Nanobody recognition of a DjlA N-terminal domain-containing protein

Target, a co-chaperone DjlA N-terminal domain-containing protein from Acidaminococcus: MYLRRLSQPAKEVFIDIAKYLCNADGIVDKREEKLLAAYGEELQMTISLDAPQKSLEALATNLNAATDRIQKRIVVFELMGLALVDGTYADEEKAFFKLLGEKLDLRPTFTERCEASIREYMAVQKEIDEVIFG

Starting binder, a nanobody of 120 residues: QVQLQESGGGLVQAGGSLRLSCAASGSGFLITEMGWYRQAPGKEREQVAGINSRGSTNYADSVKGRFTISRDNDTVYLQMNSLKPEDTAVYYCAARVYPASAFPFGPLYWGQGTQVTVSS

This is the structural model for those sequences.
Amino acid sequence: MYLRRLSQPAKEVFIDIAKYLCNADGIVDKREEKLLAAYGEELQMTISLDAPQKSLEALATNLNAATDRIQKRIVVFELMGLALVDGTYADEEKAFFKLLGEKLDLRPTFTERCEASIREYMAVQKEIDEVIFG
Amino acid sequence: QVQLQESGGGLVQAGGSLRLSCAASGSGFLITEMGWYRQAPGKEREQVAGINSRGSTNYADSVKGRFTISRDNDTVYLQMNSLKPEDTAVYYCAARVYPASAFPFGPLYWGQGTQVTVSS
Repeated sequence: MYLRRLSQPAKEVFIDIAKYLCNADGIVDKREEKLLAAYGEELQMTISLDAPQKSLEALATNLNAATDRIQKRIVVFELMGLALVDGTYADEEKAFFKLLGEKLDLRPTFTERCEASIREYMAVQKEIDEVIFG
Repeated sequence: QVQLQESGGGLVQAGGSLRLSCAASGSGFLITEMGWYRQAPGKEREQVAGINSRGSTNYADSVKGRFTISRDNDTVYLQMNSLKPEDTAVYYCAARVYPASAFPFGPLYWGQGTQVTVSS
């Protein structure tokens, strides 16, 4: 997982963006609680469920301030990984990642390359499962 | 550590119904997808049905219209109607978790299996 390569400020902004992405209706459900708890264990962070949700503009400003070029790419890659593994990567999420990439001054093809690479990895893992267990 | 426990298997006559359930337990992860697989003697294990955390479902062609998968949080169910002798198999609950230890996408975790036998 590339998240461990983030600085502590970058990890905090990553969590804020993950909350934004998962909480479109403003209601913290059981799924979001489990996800945030899992991130807390993985990153060795205390994550507040009560923290106010920030606007996309504020998140992009904070991310630009907290990250270098590589860390920006890590954040986008890992958030897209989350959306794809849950099977929730729809037109709204695609638009979000395109806009986020633009605000981070990432190439338009970067998000497309991330999606393609993650989908290929998922297909390989499913094939390995079939080889072992099928 | 994901732990999966199936129940609801057994012996049933052709045309009958069974309902399987599987409870997943553990902490430190989100369960992203759950599903049911089956393995008949001498055959490969095959996916029967899957469901993601948002409730989106998929089915093998051989069970479509007869089997219904549903999910309540980390418990998954398989309603099996109009059972046929060829549905005889060990049925396995499976789950995928996030985050995965090696990459954002990891292997399936499996239950121990529950036997379903359909007699004519």

The site was mostly helical, and residues are numbered sequentially along each chain, without antibody numbering. The binder's CDR1 and CDR2 loops lay near target R31, K34 and D86. Its CDR3 covered a largely hydrophobic surface that included target L35, Y39, F77, L82, V85, Y121 and M122, and formed a salt bridge from binder R96 to target D129. Framework residues met target F133 and G134 at the end of the chain.

All structures and binding outcomes here were estimated by computation, and none was measured. Each variant was made from the baseline, the best design up to that point, and compared with it.

1. The Y98F/F105M/P107T variant was predicted to perform worse than the baseline. Binder Y98 had rested against target L35, Y39, L82 and V85 and hydrogen-bonded to Y39. Binder F105 had covered target V85, Y121, M122, Q125 and K126, with binder P107 also against Q125. The edits removed a hydroxyl, an aromatic ring and a backbone constraint together. Any of these losses could have mattered, and the variant gave no reliable model of the complex.

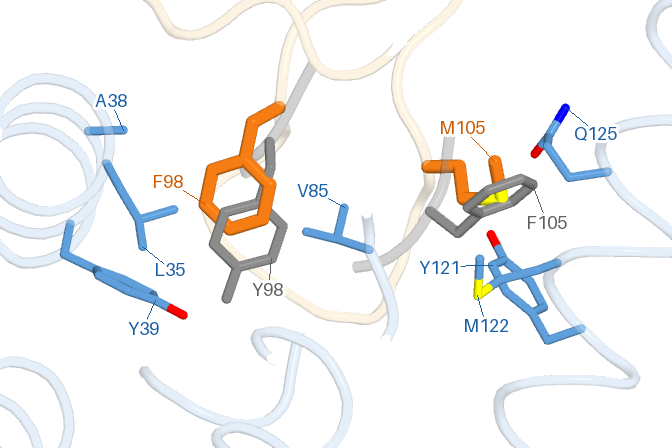
Y98F and F105M near target L35, Y39, V85, Y121 and M122, with old side chains in gray, new ones in orange and target residues in blue. Each close-up shows one of several predicted models, with close polar atoms joined by dashes; a bond that most other predictions lack is treated as absent in the text.

2. With F29N introduced, the computed verdict for binding was a large impairment. Binder F29 had only grazed target K34 and A38, too little contact to explain the loss, and the variant could not be placed with confidence. The ring may have supported the shape of CDR1 in a way that a small polar amide could not.

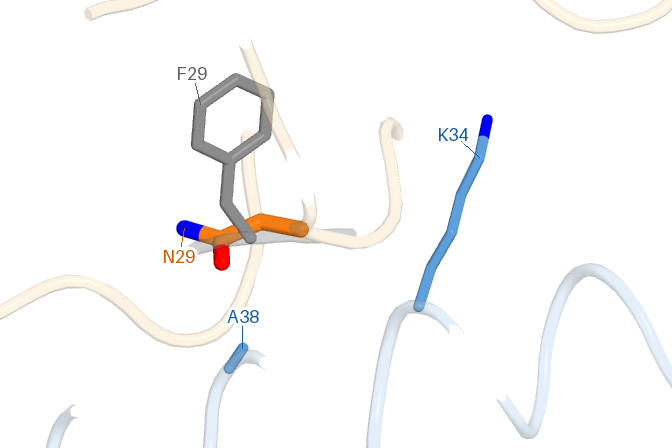
F29N beside target K34 and A38.

3. G28I was predicted to leave the nanobody a much poorer binder than the baseline. Binder G28 had lain just within reach of target A38 and E41. No dependable bound structure emerged, but a bulky, branched side chain could have crowded that helix or restricted a loop that needed the freedom of glycine.

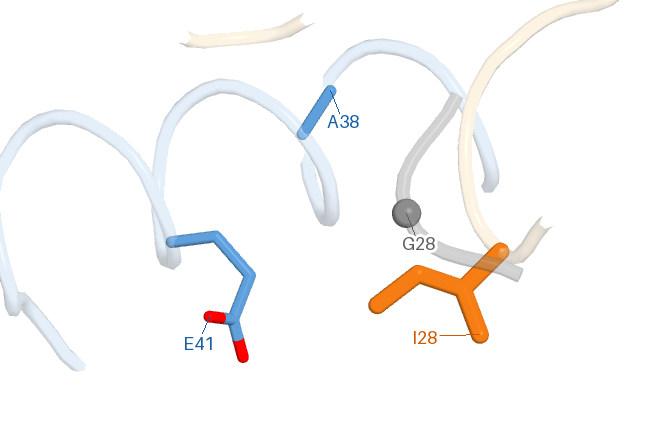
G28I beside target A38 and E41.

4. Against the target, the G28S variant was expected to fare worse than the baseline. Its placement was also uncertain, although the setback was smaller than with isoleucine. That even a small polar side chain was disfavored near target A38 and E41 suggested a need for glycine itself.

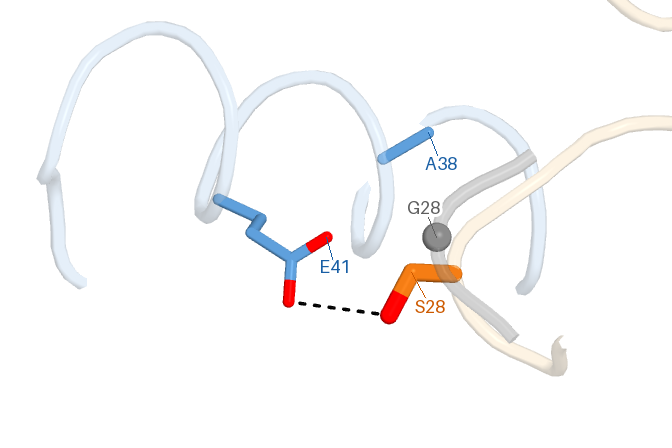
G28S near target A38 and E41.

5. For T32M/S53K/F103V, the modelled result was a severe impairment of binding. Binder T32 had lightly contacted target V85 and D86, binder S53 had hydrogen-bonded to target R31 and D86, and binder F103 had leaned on target F77 and Y121. Lysine might have disrupted those bonds and repelled the arginine, methionine demanded more room, and valine offered less surface. The binding mode was unresolved, and no single edit could be blamed.

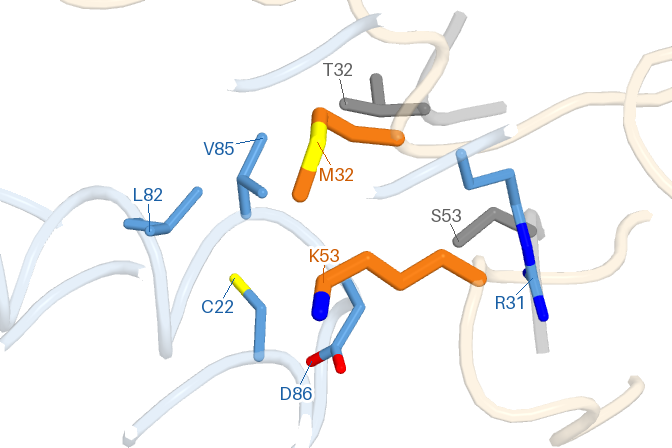
S53K and T32M near target R31, L82, V85 and D86.

6. G28V was predicted to make a poorer binder than the baseline. Once more, no trustworthy arrangement replaced the glancing approach of binder G28 to target A38 and E41. Serine, valine and isoleucine had all lost ground, the largest by the most, consistent with limited space or a backbone shape suited to glycine.

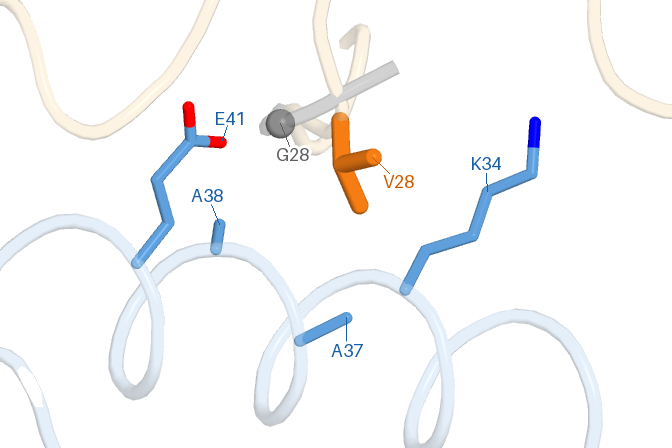
G28V near target K34, A37, A38 and E41.

7. The L108N variant performed worse than the baseline in the calculations. Binder L108 had lain against target D129, the salt-bridge partner of binder R96. Asparagine might have hydrogen-bonded to that aspartate, but no credible complex was obtained. The nonpolar bulk of leucine may have helped to seat this end of CDR3.

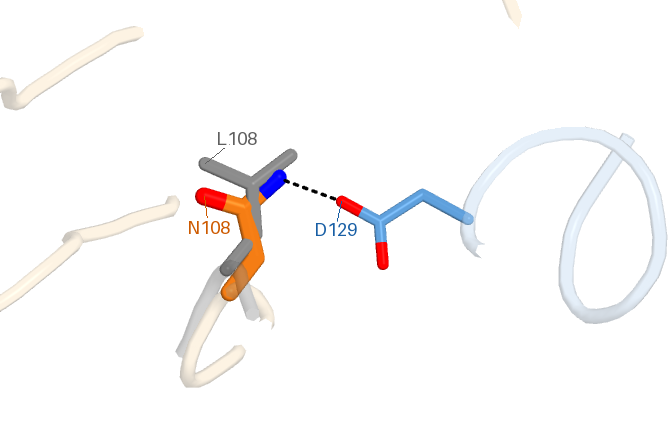
L108N beside target D129.

8. With L30I introduced, the predicted verdict for binding was improvement. Binder L30 had contacted target R31, whereas isoleucine reached K34 and L35 as well. Branching closer to the backbone apparently suited a surface formed by a leucine and the aliphatic stems of basic residues. Binder I31 also gained a backbone hydrogen bond to target R31, while binder R45 lost one to target G134. Binder R54 moved away from the like charge of target R31, but binder R71 came near it. This variant became the baseline.

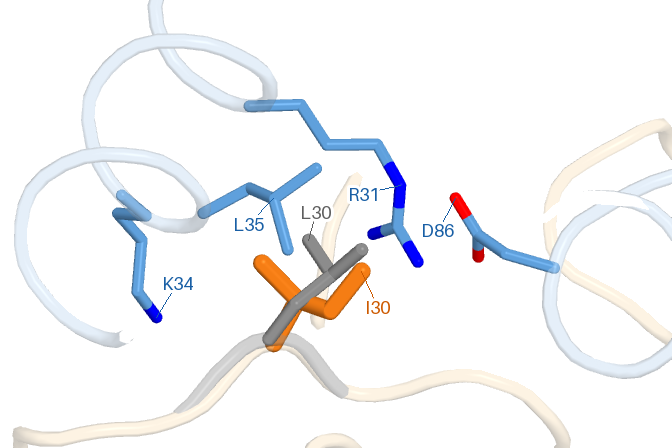
L30I among target R31, K34, L35 and D86.

9. R54G/F105M/P107T was expected to leave the nanobody a far poorer binder than the baseline. Binder R54 had lain along target G87 and T88, binder F105 had spanned target V85, Y121, M122, Q125 and K126, and binder P107 had brushed target Q125 and D129. The variant had no well-defined position on the target. F105M/P107T had now appeared in two losing combinations, which cast suspicion on the pair without separating it from the accompanying edits.

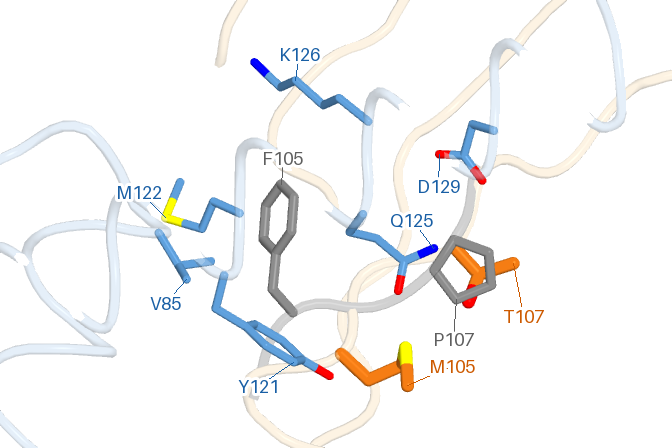
F105M and P107T near target V85, Y121, M122, Q125, K126 and D129.

10. The F29V/F105L/L108Y variant was predicted to perform far worse than the baseline. It removed the binder's F29 ring near target K34 and A38 and its F105 ring from the patch around target V85 and M122, while adding a ring beside target D129. The complex could not be modelled reliably. Preserving hydrophobic character at positions 29 and 105 was not enough in this combination, though the tyrosine may also have contributed.

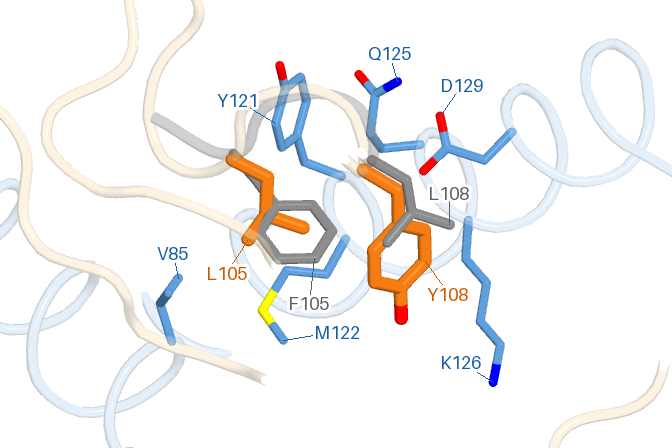
F105L and L108Y near target V85, Y121, M122, Q125, K126 and D129.

11. On introducing I30R, the computed outcome was a large impairment of binding. Binder I30 had fitted against target R31, K34 and L35, and no convincing fit was found for its replacement. Arginine probably brought unwelcome positive charge to the two basic residues while giving up compact nonpolar contact.

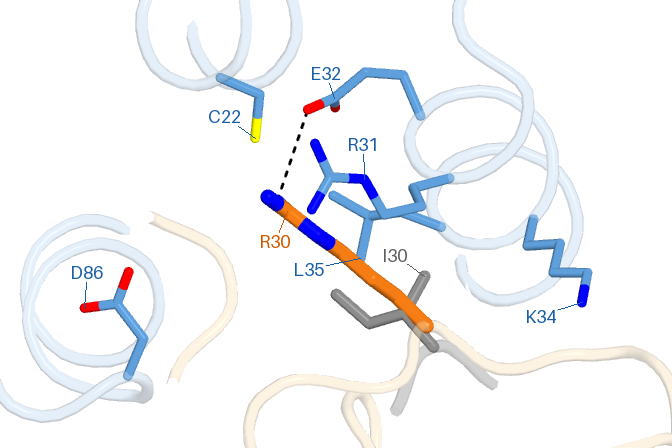
I30R among target R31, E32, K34, L35 and D86.

12. P104F was predicted to make the nanobody a better binder than the baseline. Binder P104 had made only marginal contact with target V85, whereas phenylalanine settled against F77, G81, V85, I118 and Y121. Target G81, lacking a side chain, probably left a hollow in this hydrophobic surface that a ring could fill. Binder A102 also gained a backbone hydrogen bond to target M1, and binder F103 reached target Y2. The new baseline carried L30I/P104F.

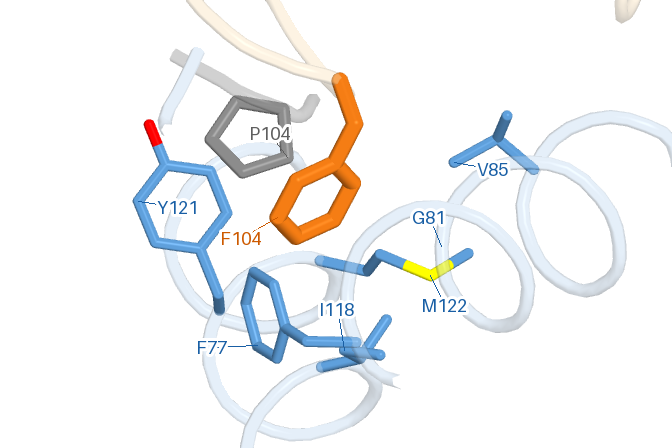
P104F among target F77, G81, V85, I118, Y121 and M122.

13. Against the target, the P99R variant was expected to do worse than the baseline. Binder P99 had rested on target M1, but arginine found no lasting partner. Binder Y98 and A102 also lost their contacts with target M1, and binder E44 left target G134, although binder A100 gained target Y39. Removing proline may have loosened the loop's hold on the target's N-terminus.

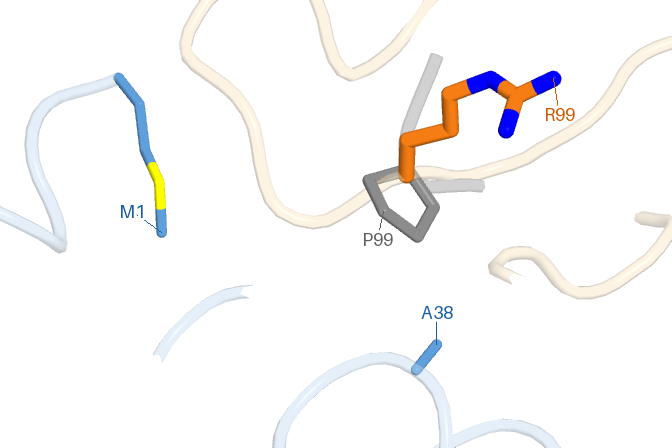
P99R near target M1 and A38.

14. With P99R/A100G/A102F introduced, the modelled verdict for binding was improvement. Binder A102 had hydrogen-bonded through its backbone to target M1. Its replacement, F102, occupied the hollow at target F77, G81, V85, I118, Y121 and M122, while binder F104 withdrew from F77 and G81. The backbone of F102 and binder S101 both hydrogen-bonded to target E78. Binder R99 gave up target M1 and merely skimmed A38, and G100, unlike the alanine before it, lightly met target L3, A38, Y39 and E42. Since P99R had been unfavorable alone, the gain probably depended on the other edits, perhaps with glycine allowing the loop to rearrange around the new ring. Their shares were not isolated, and all three entered the baseline.

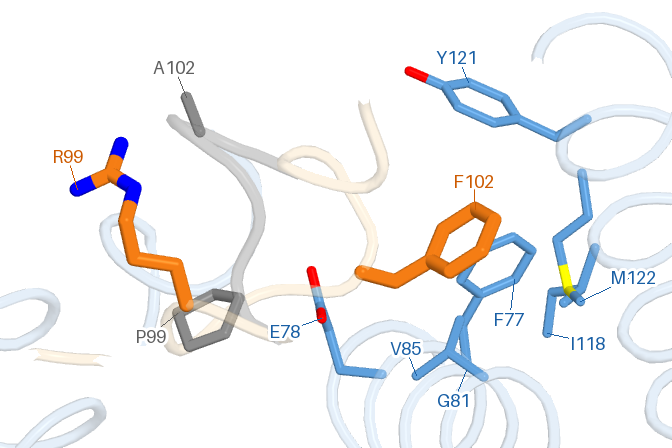
A102F and P99R, with the old binder laid onto the new pose and target F77, E78, G81, V85, I118, Y121 and M122 drawn.

15. L108M was predicted to yield a poorer binder than the baseline. Binder L108 had made a backbone hydrogen bond to target D129, whereas methionine only grazed D129 and F133. Binder R54 lost a salt bridge to target E93, although binder F105 gained contact with target K126. As asparagine had also been disfavored, the branched, nonpolar shape of leucine may have been what positioned the backbone here.

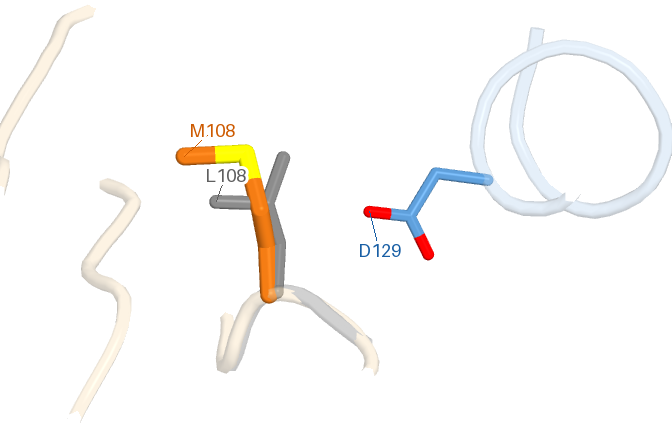
L108M beside target D129.

The best design overall was variant 14, which carried L30I/P99R/A100G/A102F/P104F. It had a confidently modelled interface and was predicted to bind far better than the starting nanobody.

Its sequence was: QVQLQESGGGLVQAGGSLRLSCAASGSGFIITEMGWYRQAPGKEREQVAGINSRGSTNYADSVKGRFTISRDNDTVYLQMNSLKPEDTAVYYCAARVYRGSFFFFGPLYWGQGTQVTVSS

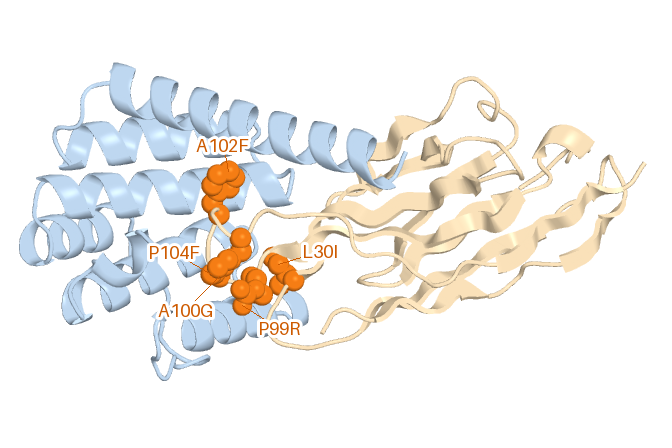
The whole final complex, with the target in pale blue, the binder in pale orange and side chains that differ from the start as orange spheres.

The predictions favored an aromatic ring in the target's hollow around F77, G81, V85, I118 and Y121, supplied first by binder F104 and finally by F102. Other binder rings surrounded it: Y98 against target L35, Y39 and L82, F103 against target Y2, F77 and Y121, and F105 against target V85 and M122. Replacements of these three lost only in combinations, so their individual importance remained uncertain. Polar partners bordered this core, with binder S53 at target D86, R54 at E93, D74 at K34, R96 at D129 and S101 at E78.

The predictions also favored glycine at binder position 28, phenylalanine at 29, isoleucine at 30 and leucine at 108. They argued against adding a side chain at 28, placing positive charge at 30 beside target R31 and K34, or exchanging P99 for arginine without the accompanying changes in CDR3.